Reading the interface of a transposase minibinder

The target is an IS200/IS605 family transposase from Bradymonadales.

Target sequence: MSYTRLRYHIVTATKYREPLLTPDVENVAYRVLRREAEALNAKISHIGGIEDHIHIIAAIPPTLAVSTFVGRVKTETTKALKRNFAHLDTFAWQAGFGAFTLNPNDMDGIIHYVLNQKNHHKKDDLWAPFERLG

Starting minibinder: SLKELLEELLSLIEEVKKNLEKLKDKEFRKKLKKVLKKIAKEAEKADKETKSFLMTVIWIAKLIIEFPPGENYVEEFSKFVERAKKKVSQ

In silico complex, binder last:
């Protein structure tokens, strides 16, 4: 019998980073993400993000591949968003994702980062040159 | 090129792996941010899928600068950047 506490920082974006995760969309997306994680015997402990991407901290059982978990929560969230919002009939997540194993010592800083995504992006000057090029 | 910039990023990440204290050095942080800005600028020329992947690299690098994690997280990020480098080389 194996016992593990496999925790991950997962990051994924809307397709083409379209800014579709407005507050009302975000509310539905976060609720569905948590519900689908529970259905997979996983637990999302923290979610944060802005309009074009999200960060998740999740405990995933050792019998479930991270890619399978991410694919399932993406699929179910997409279905829910399309059902609930007429303007999202073509909503999609980008292919792929980042996933990083978390040690206990990393948790506080990364939790803070995840929960404060909207503040971090307001103060981030790395995006200004990118927006001007765009 | 994006390949050369990602190689430069990997070199900086390797310095952090060998000495996490590098992230406290203001000049090192400026150097790292400068490379990330160049990557963002060049990513604008890439296809949308590649650009989106590179933006994830930039987000995680920003996290590492702002909230320096432990050695294992930095090692996994290095591998993530290696995948980005392979993608832009295809």
């Amino acid at each position: 019998m194996s016992y593990t506490r496999l925790r991950y920082h997962i990051v994924t974006a809307t397709k083409y980073r379209e800014p579709l995760l407005t507050p009302d969309v975000e509310n539905v997306a976060y609720r569905v993400l948590r519900r689908e994680a529970e259905a997979l015997n996983a637990k999302i402990s923290h979610i944060g993000g802005i309009e074009d991407h999200i960060h998740i901290i999740a405990a995933i059982p050792p019998t479930l591949a991270v890619s399978t978990f991410v694919g399932r929560v993406k699929t179910e969230t997409t279905k829910a968003l399309k059902r609930n919002f007429a303007h999202l009939d073509t909503f999609a997540w980008q292919a792929g994702f980042g996933a990083f194993t978390l040690n206990p010592n990393d948790m506080d800083g990364i939790i803070h980062y995840v929960l404060n995504q909207k503040n971090h992006h307001k103060k981030d000057d790395l995006w200004a040159p990118f927006e001007r090029l765009g | 090129s994006l390949k050369e910039l990602l190689e430069e990023l990997l070199s900086l990440i390797e310095e952090v792996k060998k000495n996490l204290e590098k992230l406290k050095d203001k000049e090192f942080r400026k150097k790292l941010k400068k490379v990330l800005k160049k990557i963002a600028k060049e990513a604008e020329k890439a296809d949308k899928e590649t650009k989106s992947f590179l933006m994830t690299v930039i987000w995680i690098a920003k996290l590492i600068i702002e909230f320096p994690p432990g050695e294992n997280y930095v090692e996994e990020f290095s591998k993530f950047v290696e995948r980005a480098k392979k993608k832009v080389s295809q």

The structures are computed, and every effect on binding is inferred from a model's assessment of the interface rather than measured.

How does K62P + E76Q compare with the starting design? It ranks higher and becomes the reference. In binder helix 4, Pro62 gives up lysine's salt bridge to target Asp124 and only grazes the target, while Gln76 in helix 5 keeps glutamate's hydrogen bonds to target Thr101. Nearby binder Trp59 gains packing on target Val11 and Ala13, so the benefit may be indirect.

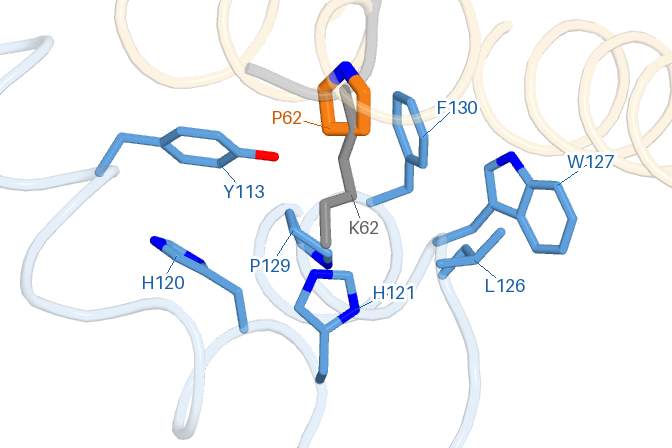
K62P near target Tyr113, Leu126 and Phe130, with the old side chain gray, the new one orange and target residues blue. Dashes in these pictures mark polar contacts in a single prediction; the discussion ignores those that don't recur across predictions.

What does W59M + Q76E do? The mutant ranks far lower, with no reliable binding pose. Binder Trp59 had rested against target Val11, Ala13, Arg17 and His53. Since Glu76 was accommodated earlier, the likelier cause is flexible methionine replacing that broad ring.

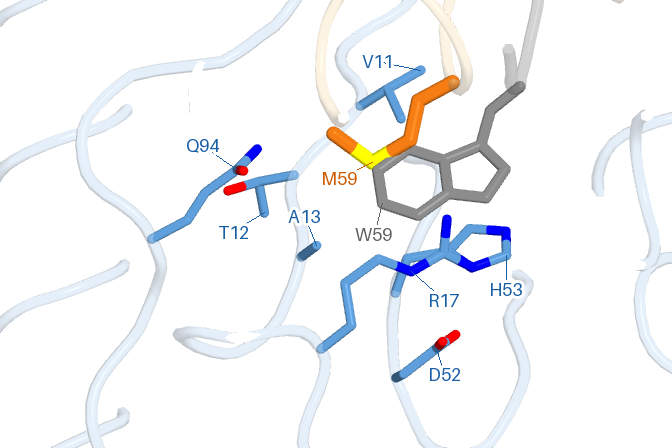
W59M with target Val11, Ala13, Arg17 and His53.

How does M55V + P62A + Q76E fare? It is a large predicted loss, and the model cannot place it confidently. Binder Met55 in helix 4 had packed on target Arg17, which short, branched valine may not reach, though the three substitutions cannot be separated.

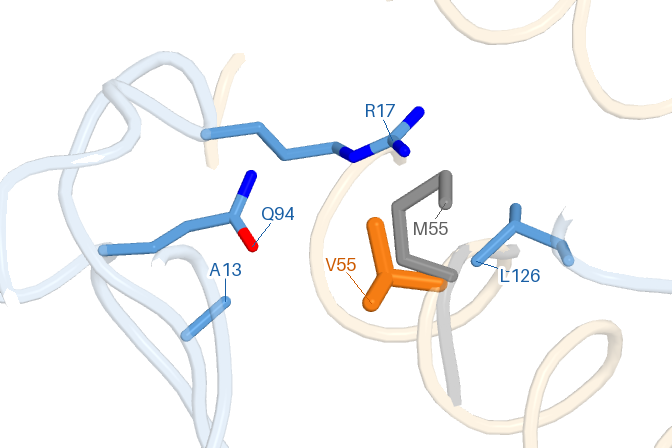
M55V, laid onto the earlier design's pose, near target Arg17 and Gln94.

What follows from L32Y + P62I + Y73R? It ranks much worse, without a dependable pose. Binder Leu32 in helix 3 and Pro62 had little or no target contact, but Tyr73 in helix 5 hydrogen-bonded to target His9 and packed on Phe100, Leu102 and Ile110. Charged arginine probably suits that oily patch poorly.

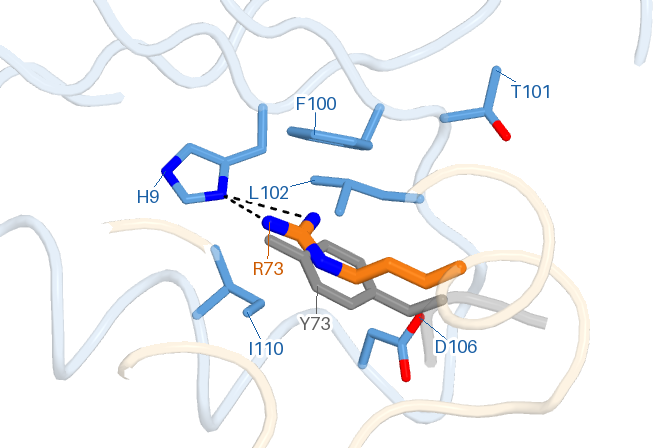
Y73R with target His9, Phe100, Leu102 and Ile110.

Where does S52A + M55Q land? The modelled interface improves, making this the reference. Binder Ala52 in helix 4 packs on target Gln94, which serine only brushed. Gln55 keeps methionine's packing on target Arg17 and adds a hydrogen bond, its amide being a natural partner for arginine.

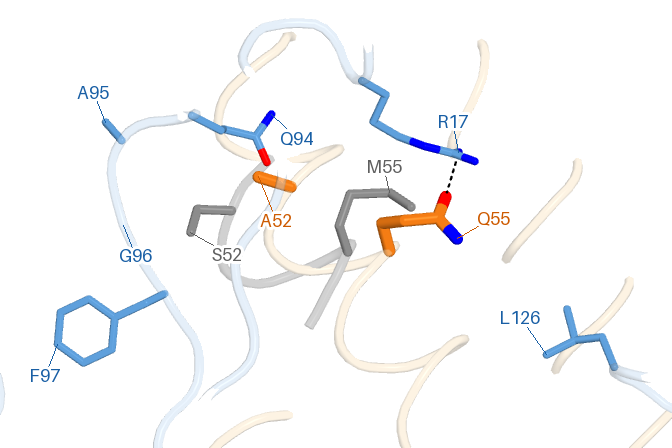
M55Q and S52A with target Arg17 and Gln94.

What happens with I60L + N72I + Y73M? It ranks far lower and has no convincing pose. Binder Ile60 in helix 4 had packed on target Phe100, and Asn72 in helix 5 had hydrogen-bonded to target Thr101. Neither Ile72 nor Met73 can reproduce its predecessor's side-chain hydrogen bond, a plausible cost alongside losing the tyrosine ring.

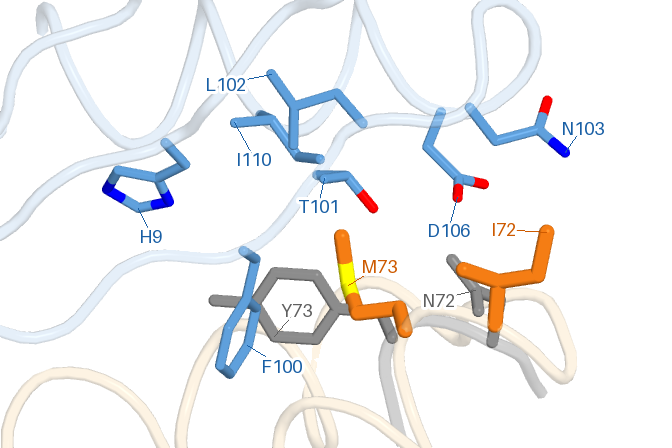
Y73M and N72I with target His9, Phe100 and Thr101.

What is the effect of Q55K + I65A? It is predicted to be very damaging. Binder Lys55 loses glutamine's hold on target Arg17, perhaps through repulsion between positive charges. Late in helix 4, the smaller Ala65 still touches target Phe130 but loses Pro129.

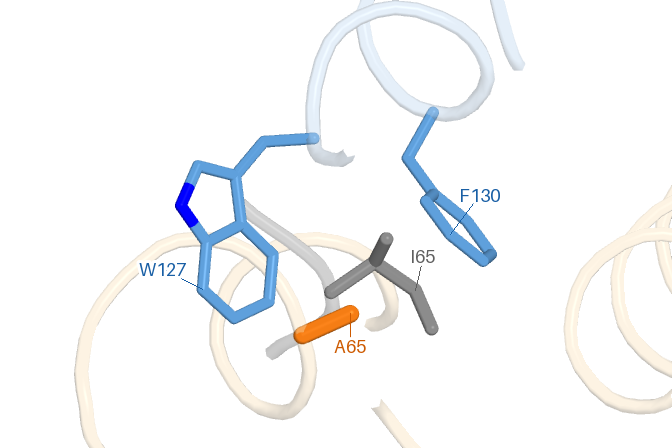
I65A near target Trp127 and Phe130, with the old binder laid onto the new pose.

How does T56L + E66K + E71K compare? It ranks better and takes over as the reference. In binder helix 4, hydrophobic Leu56 packs on target Val11 and Phe97, where threonine merely skimmed Gly98. Lys66 trades glutamate's salt bridge with target Arg132 for one with Asp125, plus a hydrogen bond to His120. Binder position 71 makes no lasting contact either way.

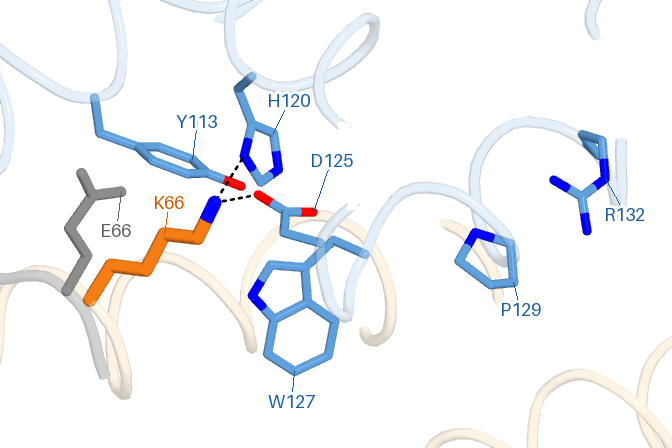
E66K with target His120, Asp125 and Arg132.

What comes of K33W + K51F + L56D? The modelled interface deteriorates sharply. Binder Asp56 hardly meets target Val11 and Phe97, and a charge probably fits badly beside them. In helix 3, Trp33 keeps target Trp127 but loses Leu126. Phe51 in helix 4 gains packing on target Arg17, while binder Gln55 loses its hydrogen bond there.

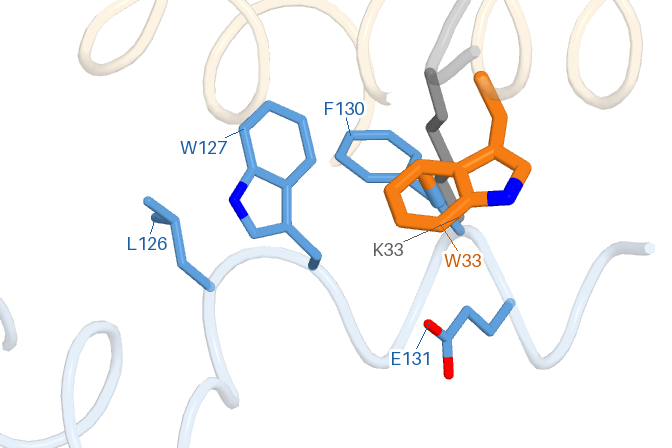
K33W with target Leu126 and Trp127.

Where does K37R + L56Y rank? It ranks lower. Binder Arg37 in helix 3 packs on target Phe130 as lysine did. Tyr56 keeps leucine's partners and adds target Thr12 and a hydrogen bond to the Gly96 backbone, yet binder Ile60 loses target Val11. The larger ring may crowd its neighbor, but the contacts do not clearly explain the decline.

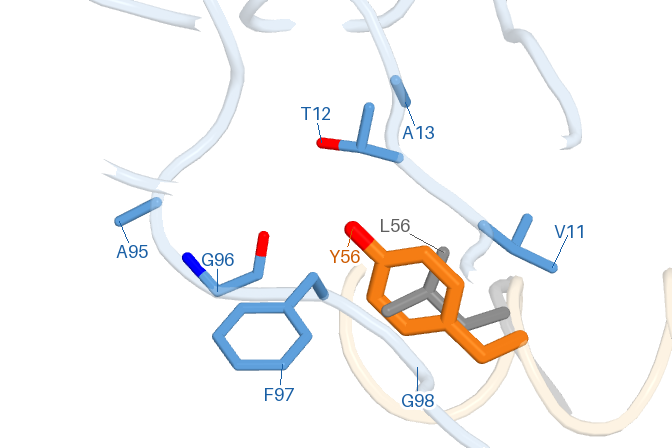
L56Y with target Val11, Thr12, Gly96 and Phe97.

What does F67P + F80L bring? A large predicted loss results, with no trustworthy pose. Binder Phe67, in the loop after helix 4, had covered target Gly109, His112 and Tyr113, and Phe80 in helix 5 had lain on target Gly98 and Phe100. Flat rings suit surfaces exposed by glycine, and removing either could matter.

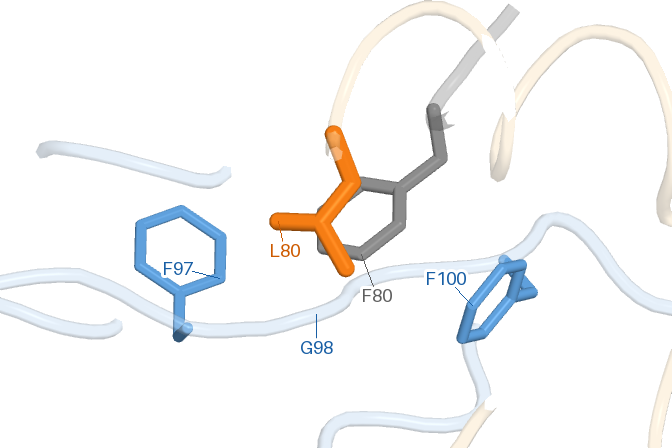
F80L with target Phe97, Gly98 and Phe100.

How does L63A + K66R + Y73G perform? It ranks far worse. Binder Ala63 in helix 4 retains little of leucine's packing on target Ile110 and Tyr113, Arg66 loses lysine's bonds to target His120 and Asp125, and Gly73 loses every tyrosine contact. Two trimmed side chains probably leave the hydrophobic surface underfilled.

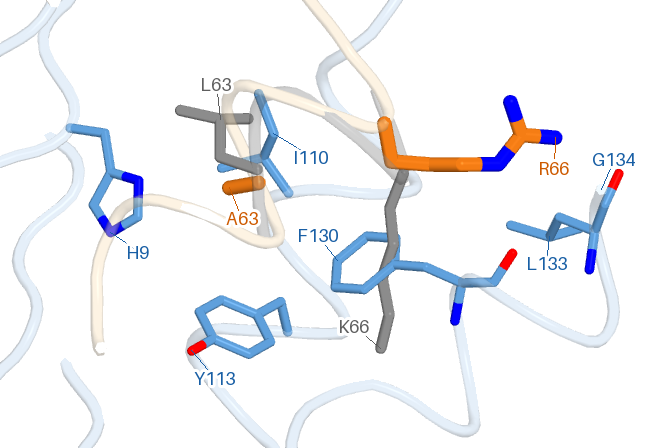
K66R and L63A near target Ile110, Tyr113 and Gly134, with the old binder laid onto the new pose.

What about I58W + W59D + N72K? It is a predicted gain and the new reference. In binder helix 4, Trp58 extends isoleucine's packing on target Phe130 to Trp127 and Pro129. Asp59 replaces ring packing with a salt bridge to target Arg17 and a hydrogen bond to His53, which the earlier methionine could not offer. Lys72 barely reaches the target. Both helix 4 substitutions may contribute.

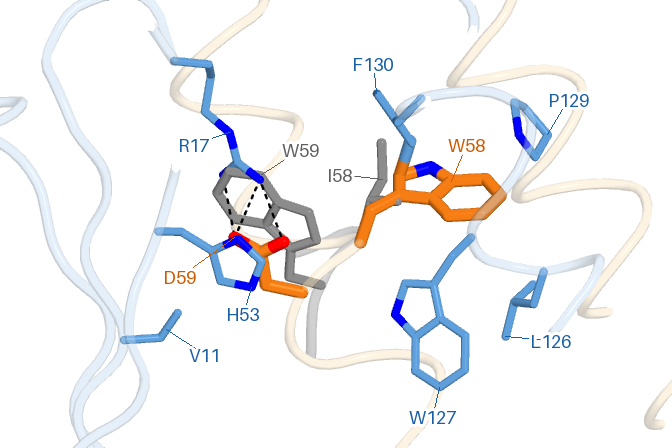
W59D and I58W with target Arg17, His53, Trp127 and Phe130.

How does D59H + P62L turn out? The mutant ranks worse. Binder His59 still packs on target His53 but loses that hydrogen bond and the Arg17 salt bridge, suggesting that aspartate's charge helps. Leu62 keeps proline's contact with target Trp127 but loses Tyr113.

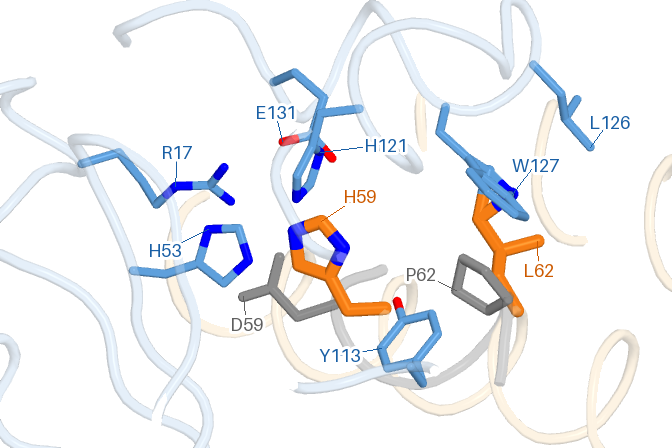
D59H and P62L with target Arg17, His53, Tyr113 and Trp127.

What does K51S + A52H + F80H do? It is predicted to be strongly damaging. Binder position 51 stays clear of the target, and His52 adds target Gln94 to alanine's Tyr16 contact. His80 hydrogen-bonds to the target Ala99 backbone but loses Phe97 and Gly98, and binder Leu56 also loses Phe97. The new polar bond may poorly replace that packing.

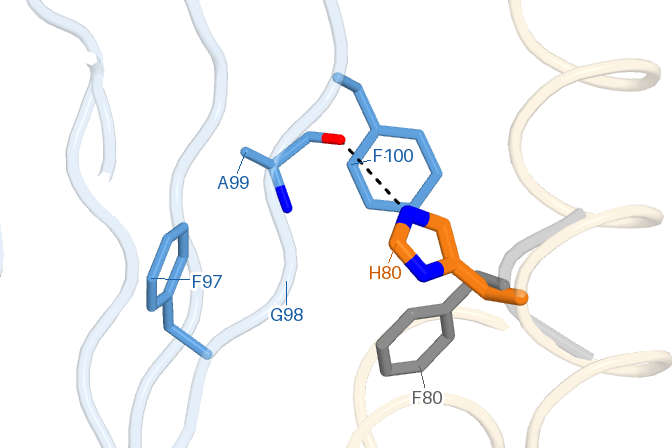
F80H with target Phe97, Gly98, Ala99 and Phe100.

How does K37W + Q55W + F67L fare? It is predicted to be tolerated, ranking about level, and the reference stays. Binder Trp37 gains target Pro129, Trp55 keeps target Arg17 but loses Phe130, and Leu67 keeps only target Gly109. Gains and losses may cancel.

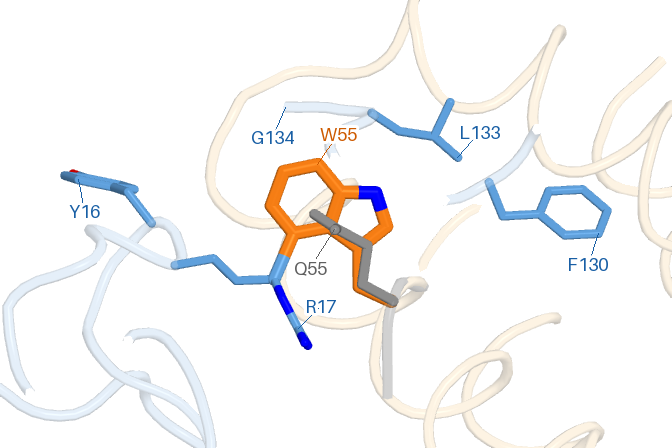
Q55W with target Arg17 and Phe130.

The best design is the I58W + W59D + N72K mutant, which also carries S52A, M55Q, T56L, K62P, E66K, E71K and E76Q. It ranks far above the start, with a confidently predicted interface.

Its sequence is: SLKELLEELLSLIEEVKKNLEKLKDKEFRKKLKKVLKKIAKEAEKADKETKAFLQLVWDIAPLIIKFPPGKKYVEQFSKFVERAKKKVSQ

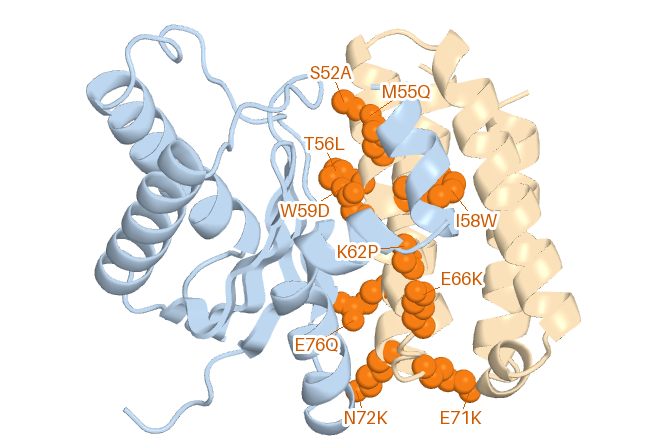
The whole final complex, with the target pale blue, the binder pale orange and side chains that differ from the start as orange spheres.

Because substitutions came in groups, preferences at single positions remain inferences. The predictions favor hydrophobic cover of the target's strands: binder Leu56 and Ile60 on target Val11, and the rings of binder Tyr73 and Phe80 around target Phe100, with the tyrosine hydroxyl reaching target His9. On the target's helices, they favor binder Leu63 against Ile110 and Tyr113, and a broad binder Trp58 against Trp127, Pro129 and Phe130. Binder position 62 does best with proline, while 67 appears to accept phenylalanine or leucine.

The favored polar partners are binder Asp59 for target Arg17 and His53, binder Lys66 for target Asp124 or Asp125, and binder Gln76 for target Thr101. Binder position 55 seems to need a long, uncharged side chain beside Arg17. The predictions argue against lysine or valine there, aspartate or tyrosine at 56, methionine or histidine at 59, alanine at 63 or 65, proline at 67, and the replacements tried for Tyr73 and Phe80.